Minibinder variants against Paracoccus PqqD

The binder covered a broad surface of coenzyme PQQ synthesis protein D (PqqD) from Paracoccus: a largely hydrophobic helical face, the edge of a neighbouring strand, and a stretch leading into the C-terminal tail. All structures described here were models, and computation, not experiment, decided whether a swap strengthened binding, weakened it or left it alone.

Target sequence: MKKDGGYVWIDPDLMQQLIETRDPLYAVGFIVLASYVDDRGRVSCKKAIDGLVAAFSEIDEMQAKALLARFVEAGLATVDDQTIILPGCGTAFIPNQKHKAPGSSSRK

Starting 84-residue binder: SYRRFIKILRDFRKFLIKNRKKIASVDLAIPKPDSGPEPRFYAKITLKSGKIIKISAGDDKDLDFFENFDFDGDYEFDFDFELQ

Predicted structure:
């Protein structure tokens, strides 16, 4: 069992595409999906669906599947034998947090 | 909690939409779902002006973080992404 304390990085070009959609669950749903990928950008379909349902109280399994289908249709995801591949996502680490303040410094 | 983190992420999306004309790019690092009791995302926002803003949010103190965000303010978050 592999301990994974890293972060998932989302390509800035992909982030731009996500915020241009204006659908509130499309962008955040993709980000939640991306958070489940392994170091090769892969996540099982089951884990993806369960993760989306867990994150959003307003969607069920059918709606989660529909959302995944939208990502596939848009080219943001690929499905290979019950495995989802997110090519625009990678692994990131934040090894140096020299200044970690709660919230923004502008709030003070 | 994870539910709180998701709500803040939804607020971040609203913030990006509201300010999209000022934003050139966003580098987002999102924690894996089981990364701990208080997950936080990290974002590097590059404005069209060329200014770079680094932020982190995720817990109760961040619920109103984006409502009064000042792009001209001082931002002292200093983090780097180490990408694969």
């Amino acid at each position: 069992m592999k301990k994974d304390g890293g972060y998932v990085w989302i390509d800035p070009d992909l982030m731009q595409q996500l915020i241009e959609t204006r659908d509130p669950l499309y962008a955040v749903g993709f980000i939640v999906l991306a958070s489940y990928v392994d170091d090769r950008g892969r996540v099982s379909c089951k884990k993806a669906i369960d993760g989306l349902v867990a994150a959003f109280s307003e969607i069920d399994e059918m709606q989660a599947k529909a959302l995944l289908a939208r990502f596939v249709e848009a080219g943001l995801a690929t499905v290979d034998d019950q495995t989802i591949i997110l090519p625009g996502c990678g692994t990131a680490f934040i090894p140096n947090q020299k200044h970690k303040a709660p919230g923004s410094s502008s709030r003070k | 909690s994870y539910r709180r983190f998701i709500k803040i992420l939804r607020d971040f999306r609203k913030f990006l939409i509201k300010n999209r004309k000022k934003i050139a790019s966003v580098d987002l690092a999102i924690p894996k779902p089981d990364s701990g009791p208080e997950p936080r995302f990290y974002a590097k926002i590059t404005l069209k002006s060329g200014k770079i803003i680094k932020i982190s949010a995720g817990d109760d103190k961040d619920l109103d973080f984006f409502e009064n965000f000042d792009f001209d303010g001082d931002y002292e978050f200093d983090f780097d992404f180490e990408l694969q």

The binder's first helix lay across the target's helical face, from I19 and V28 to A55 and F56. Its first strand paired with target V8 and I10, and its C-terminal end with target T91 and F93. Each variant was compared with the working design, meaning the best one up to that point. Every swap named is in the binder.

Variant 1. L9→F and F65→Y changed a first-helix leucine resting on target I31 and a second-helix phenylalanine lying against target G103 and S104. The variant ranked worse and was dropped. F9 still met target I31, while Y65 moved to target P102. Binder Y2, I6 and R13 lost packing against the helical face, suggesting that the larger ring at 9 displaced the helix, although either swap could have been responsible.

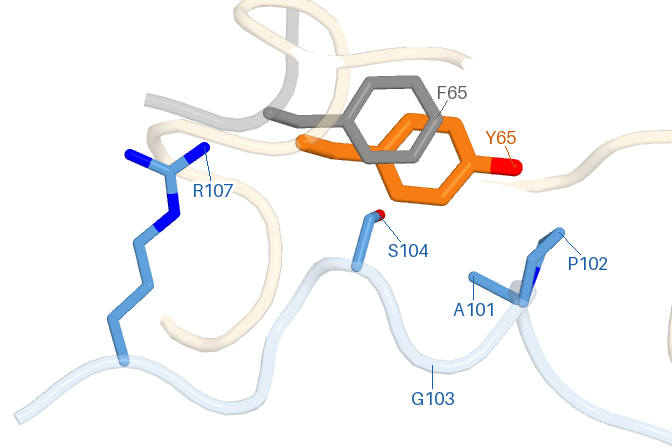
F65→Y beside target P102, G103 and S104, with the old side chain in gray, the new one in orange and target residues in blue. These views use one predicted model apiece and draw its polar contacts as dashes; the discussion ignores those that don't recur across predictions.

Variant 2. I6→F replaced a helix residue touching target A55 and F56, and K32→L a loop residue lying along target G6 and V8. The pair was predicted to be very harmful and was discarded. The model no longer placed the binder with confidence, leaving no contacts to interpret. Crowding by the ring at 6 and loss of a long polar side chain at 32 were both possible causes.

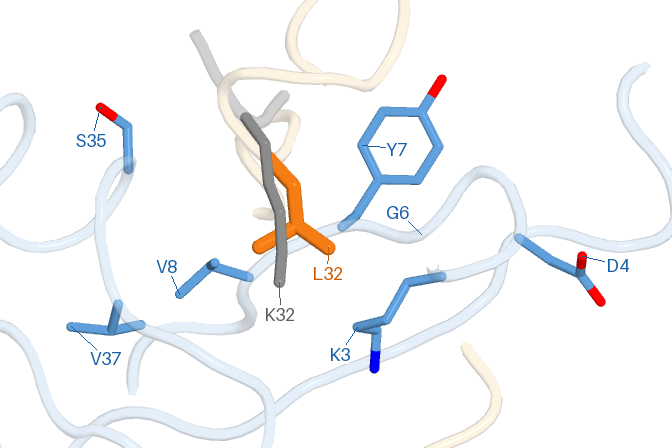
K32→L near target G6, Y7, V8, S35 and V37.

Variant 3. R3→A shortened a helix residue with no stable hold on the target. E82→H altered a residue that paired its backbone with target F93 and touched F93 and P95. The swaps were predicted to be harmless, but brought no gain and were not kept. A3 stayed unengaged and H82 reproduced the glutamate's contacts, as might be expected of a position held through its backbone.

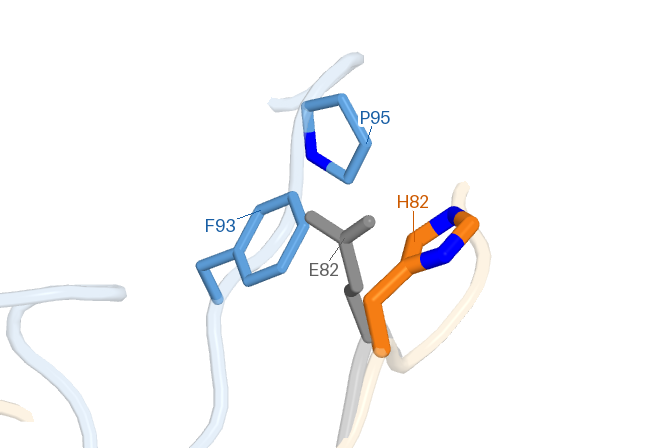
E82→H beside target F93 and P95.

Variant 4. L9→M changed the leucine on target I31, and L28→K a strand residue that bonded to the backbone of target I10 and nestled against M15 and I31. This variant ranked far worse and was set aside. No reliable binding arrangement emerged. Burying a charge among hydrophobic side chains is costly, which made K28 the likelier cause, though it was never tested alone.

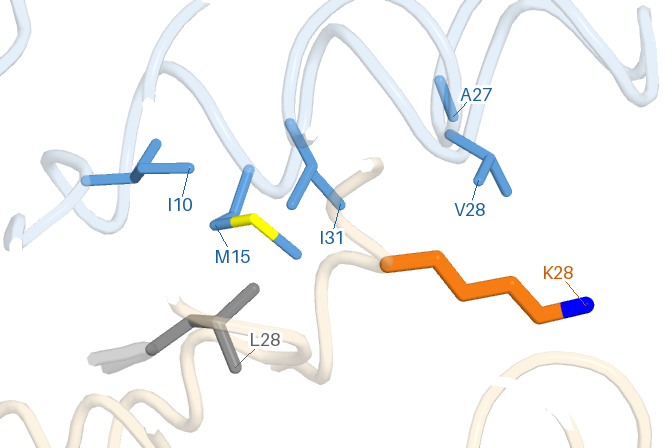
L28→K near target I10, M15, V28 and I31, with the variant superimposed on the earlier design's pose.

Variant 5. R13→Y replaced a helix arginine that bonded to the backbone of target R22 and touched P24 and V28. L83→V trimmed a residue lying on target W9 and A92. The result ranked better and became the working design. Y13 settled among target L18, I19, R22, D23, P24, A27 and V28, hydrogen-bonding to T21 and the backbones of L18 and R22. V83 kept only target W9. The tyrosine probably drove the gain, since its ring and hydroxyl suited a hydrophobic hollow with a polar rim, but the swaps were not separated.

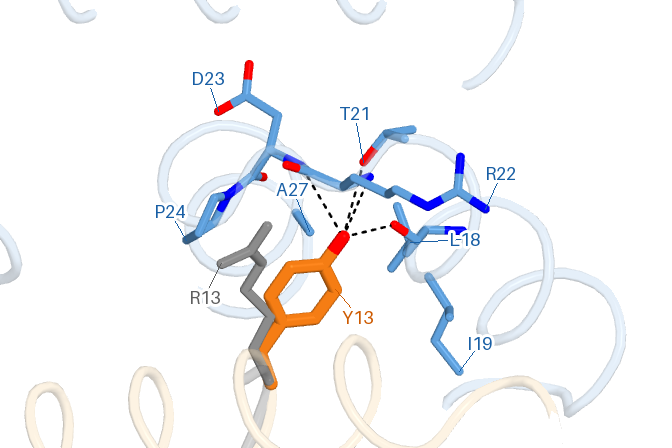
R13→Y among target L18, I19, T21, R22, D23, P24 and A27.

Variant 6. D74→Y changed a loop residue that grazed target K108, and V83→M lengthened the one on target W9. The ranking hardly moved, so the working design stood. Y74 only brushed target R107 and K108, while M83 still rested on W9. That tryptophan appeared to accept hydrophobic neighbours of different sizes.

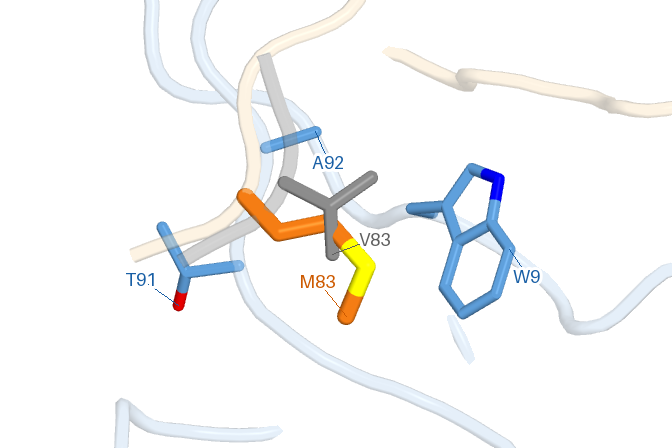
V83→M near target W9, T91 and A92.

Variant 7. R3→L removed an arginine that now bonded to the backbones of target V53 and A54 and touched S57. R10→K changed one that lay on target V28 and F56 and formed a salt bridge with E58. Together they were predicted to be harmless, and neither was adopted. L3 made little contact, so the arginine's bonds seemed dispensable. K10 preserved both packing and salt bridge, probably because lysine also carries a positive charge on a long hydrocarbon stem.

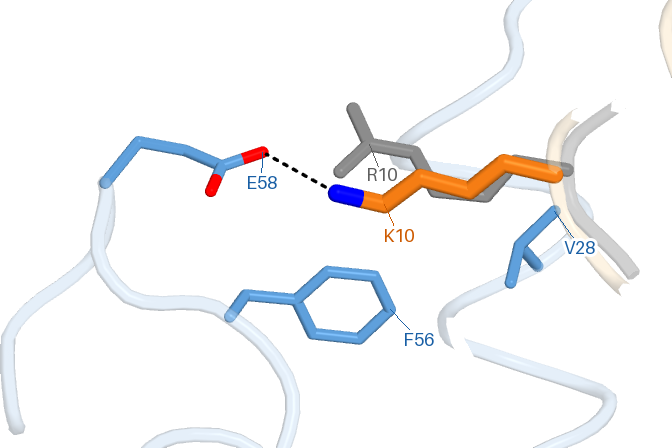
R10→K beside target V28, F56 and E58.

Variant 8. L9→W and L16→W enlarged helix leucines that touched target V28 and I19, respectively. The model ranked this variant worse, and the leucines stayed. W9 of the binder reached target V28, I31 and V32, and W16 reached M15 and I19. However, binder Y2 left target A55, and R3 lost its hold on V53 and S57. As in variant 1, extra bulk may have nudged the helix out of place despite adding contact locally.

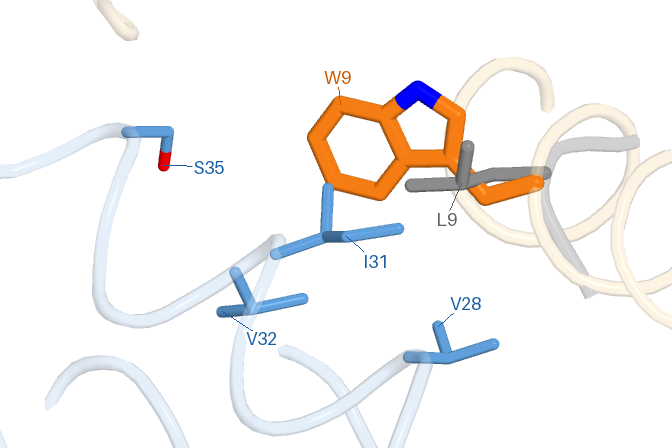
L9→W against target V28, I31, V32 and S35.

Variant 9. D27→E lengthened a strand residue that hydrogen-bonded to target W9 and touched P12. I30→V shortened one that paired with the backbone of target V8 and packed against V8, I31 and S35. The variant ranked level with the working design and was not kept. E27 retained the aspartate's contacts. V30 held the backbone pairing and its contact with target I31, which apparently sufficed.

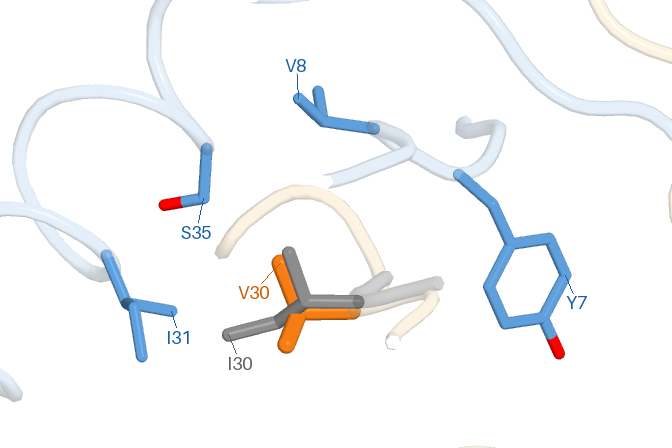
I30→V near target Y7, V8, I31 and S35.

Variant 10. D78→W replaced a loop residue beside target K98, and Q84→S changed the terminal residue, which paired with the backbone of target T91 and touched F93. These swaps were predicted to be harmless and went no further. W78 lay against target H99 and K100, while S84 kept only the backbone bond. A large ring seemed to gain little from this charged, probably mobile tail.

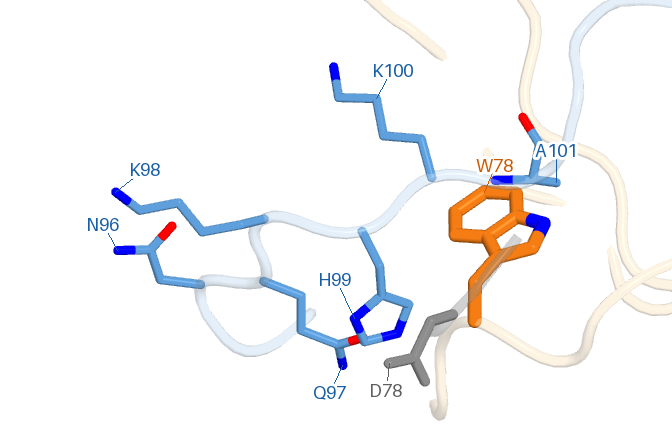
D78→W along the target stretch from N96 to A101.

Variant 11. I30→V again shortened the residue on target V8, I31 and S35, this time with D74→E at the position skimming target K108. Once more the ranking was about the same, and the working design was retained. V30 kept its backbone bond and met target I31 and S35, while E74 found no lasting partner. This supported valine as an adequate substitute at 30.

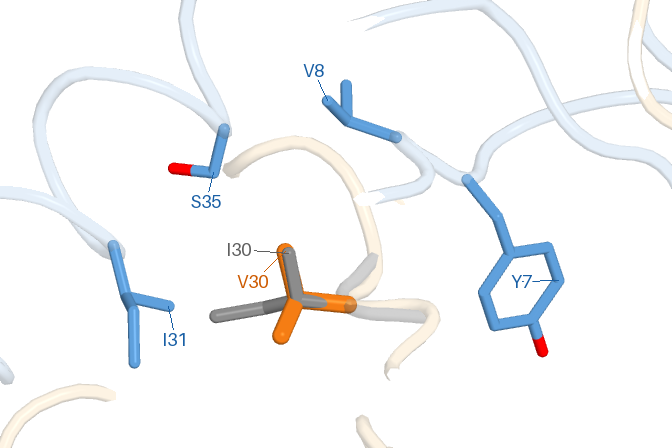
I30→V beside target V8, I31 and S35.

Variant 12. D27→N removed the charge from the residue contacting target W9 and P12, and A29→G removed the methyl group on target Y7. Predicted to be harmless, the pair offered no advantage and was left behind. N27 still bonded to target W9, suggesting that a neutral polar group could do the job. G29 scarcely reached target Y7 or V8, so the alanine's packing had probably contributed little.

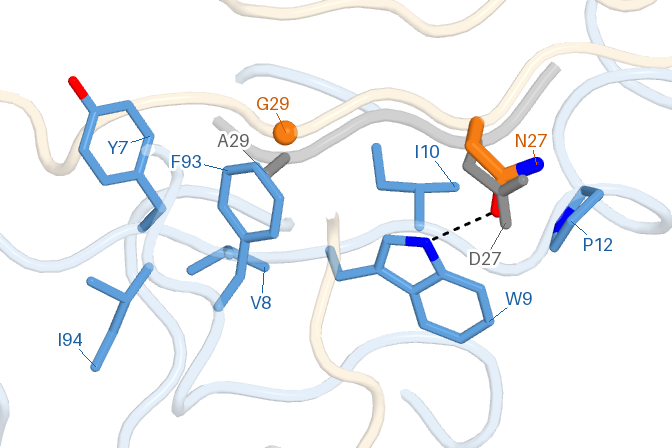
A29→G and D27→N along target Y7, V8, W9, I10 and P12.

Variant 13. K32→E reversed the charge of a residue that paired with the backbone of target G6 and touched G6 and V8. F81→L changed a loop residue on target I94. The variant ranked no better or worse and was not carried forward. E32 kept the backbone bond and met target K2. L81 made only glancing contacts, while binder D80 gained a backbone bond to target N96. A positive charge at 32 therefore seemed unnecessary for holding the pose.

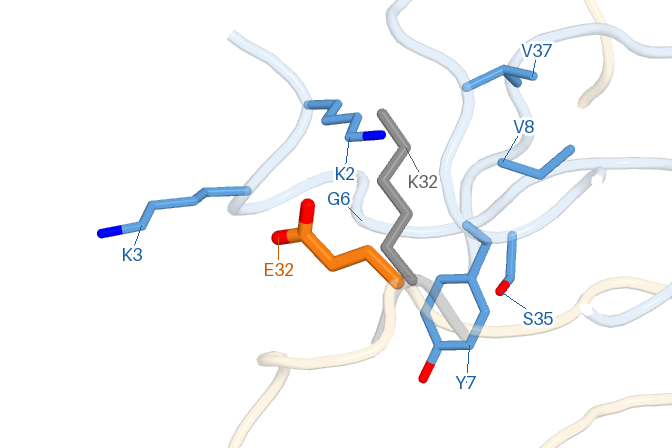
K32→E near target K2, K3, G6 and V8.

Variant 14. I30→H put a polar ring at the strand position on target V8, I31 and S35. Y42→L replaced a second-strand residue that touched target Y7, I94 and Q97 and hydrogen-bonded to Q97. The combination was predicted to be harmful and was rejected. H30 kept its backbone pairing but lost target S35, and L42 reached only Y7. Either histidine in a hydrophobic site or loss of the tyrosine's reach could have explained the decline.

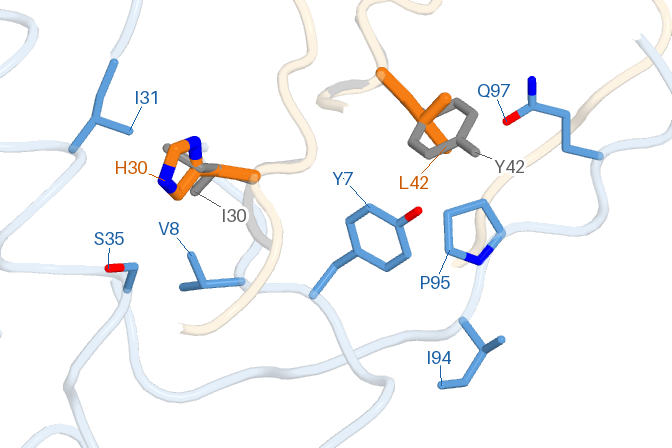
I30→H and Y42→L among target Y7, V8, I31, S35, I94 and Q97.

Variant 15. A29→I enlarged the strand residue on target Y7, and K32→R changed the lysine on target G6 and V8. The swaps were predicted to be helpful, and both entered the working design. I29 stayed on target Y7. R32 kept the lysine's contacts, added hydrogen bonds to target T91 and the backbones of G5, Y7 and V37, and formed a salt bridge with D39. Arginine's broad guanidinium group can serve several acceptors at once, a plausible source of the gain, though better packing by I29 may have shared in it.

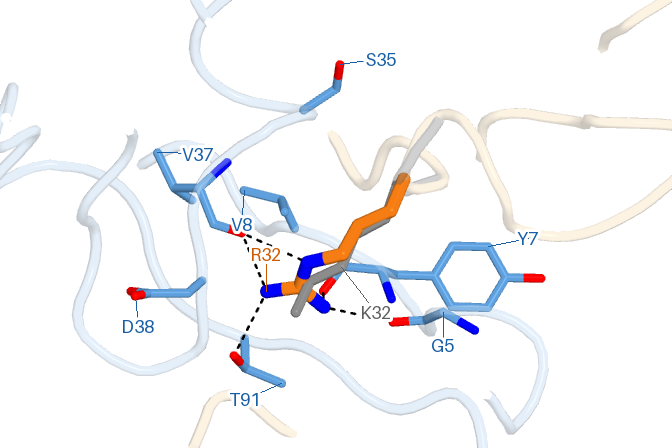
K32→R among target G5, Y7, V8, V37 and T91.

Variant 16. I17→Y changed a helix residue on target R22, and S56→I a third-strand residue in faint contact with target S104 and S105. The ranking stayed much the same, and neither swap was taken up. Y17 touched target I19 and hydrogen-bonded to R22, while I56 met Q97. Binder Y13 lost some contact with target R22 and D23, so gains and losses may have cancelled.

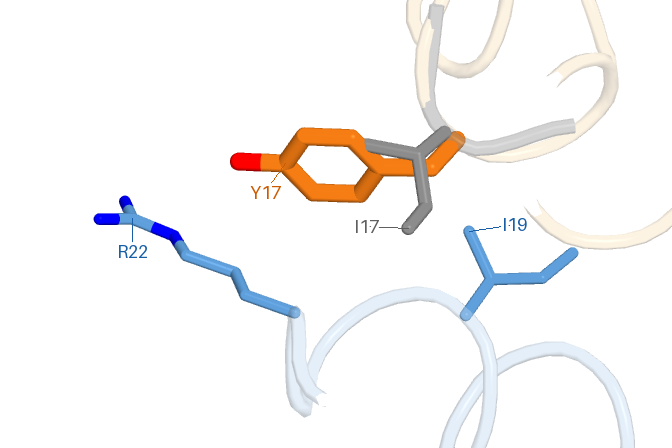
I17→Y beside target I19 and R22.

Variant 17. D27→E revisited the residue contacting target W9 and P12, and E82→H the one paired with the backbone of target F93. This variant ranked better and took over as the working design. Both new residues kept their predecessors' contacts, while binder I29 gained target I94 and binder F77 gained target P102. Each swap had appeared earlier in a variant that made no difference, and the contacts did not clearly explain the improvement here.

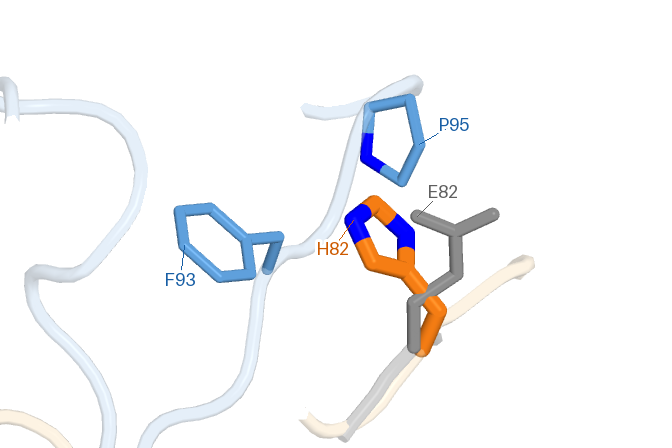
E82→H next to target F93 and P95.

Variant 18. F65→L and N68→S both fell in the second helix, where F65 touched target S104 and N68 had no regular partner. They were predicted to be harmful, so the working design was unchanged. Neither new residue engaged the target, and binder R3 lost contact with target V53 and A55. With variant 1, this hinted that phenylalanine suited position 65, perhaps by supporting the binder's own fold.

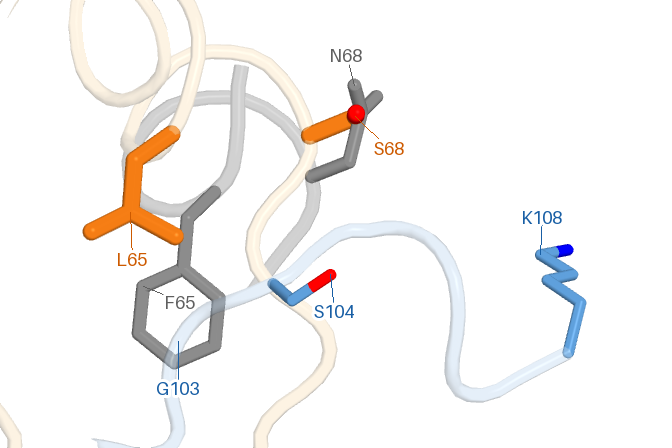
F65→L and N68→S near target G103, S104 and K108.

Variant 19. R20→Q neutralised a helix residue lying against the like-charged target R22, and K61→R changed a second-helix residue without steady target contact. The variant ranked on a par with the working design and was not adopted. Q20 touched target I19 and hydrogen-bonded to R22, while R61 stayed unengaged. The repulsion had probably been mild, perhaps because water screened it.

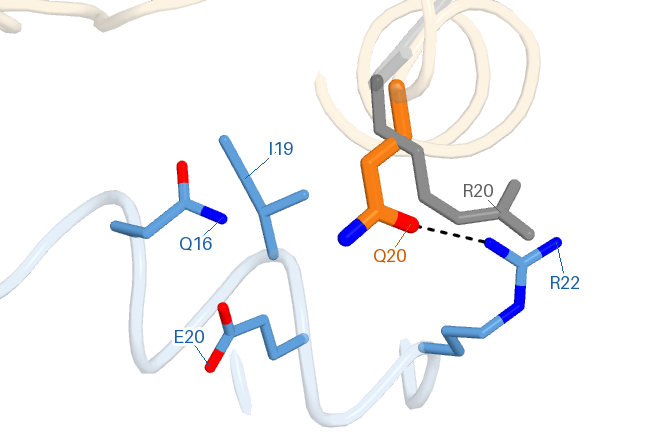
R20→Q near target Q16, I19, E20 and R22.

The best design overall was variant 17, which carried R13→Y, D27→E, A29→I, K32→R, E82→H and L83→V. It ranked far better than the start, and its interface was predicted with confidence.

Final sequence: SYRRFIKILRDFYKFLIKNRKKIASVELIIPRPDSGPEPRFYAKITLKSGKIIKISAGDDKDLDFFENFDFDGDYEFDFDFHVQ

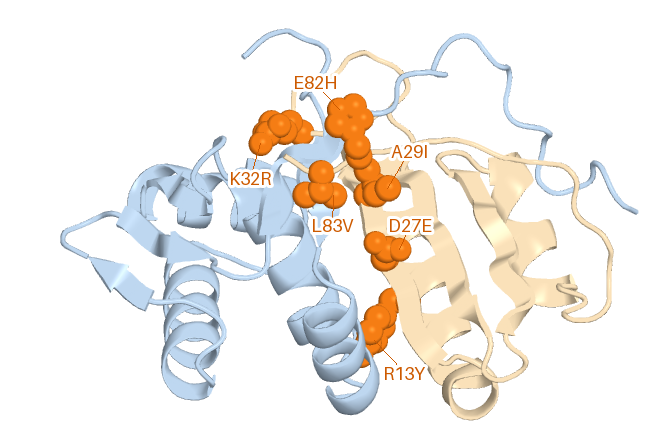
The final complex, with the target in pale blue, the binder in pale orange and side chains that differ from the start as orange spheres.

Because swaps always came in pairs, preferences at single positions remained inferences. On the target's helical face, the predictions favored tyrosine at binder position 13, filling the hollow between target L18 and V28 and bonding to its rim. Around it they favored moderately sized hydrophobic residues, binder I6, L9 and L16, and arginine or lysine at 10 to reach target E58.

Along the target's strand, they favored backbone pairing with target G6, V8 and I10, supported by leucine at binder position 28 and isoleucine or valine at 30. The best design also had a hydrogen-bonding side chain at 27 for target W9, isoleucine at 29 and tyrosine at 42 against target Y7 and I94, and arginine at 32 to engage the surrounding backbone. At the binder's C-terminus, backbone bonds to target T91 and F93 persisted through varied side chains, with a hydrophobic residue at 83 covering target W9.

The predictions argued against bulky aromatics at binder positions 6, 9 and 16, a charge at 28, histidine at 30 and leucine at 32, and against replacing Y42 or F65. Larger side chains facing the target's tail brought no predicted benefit.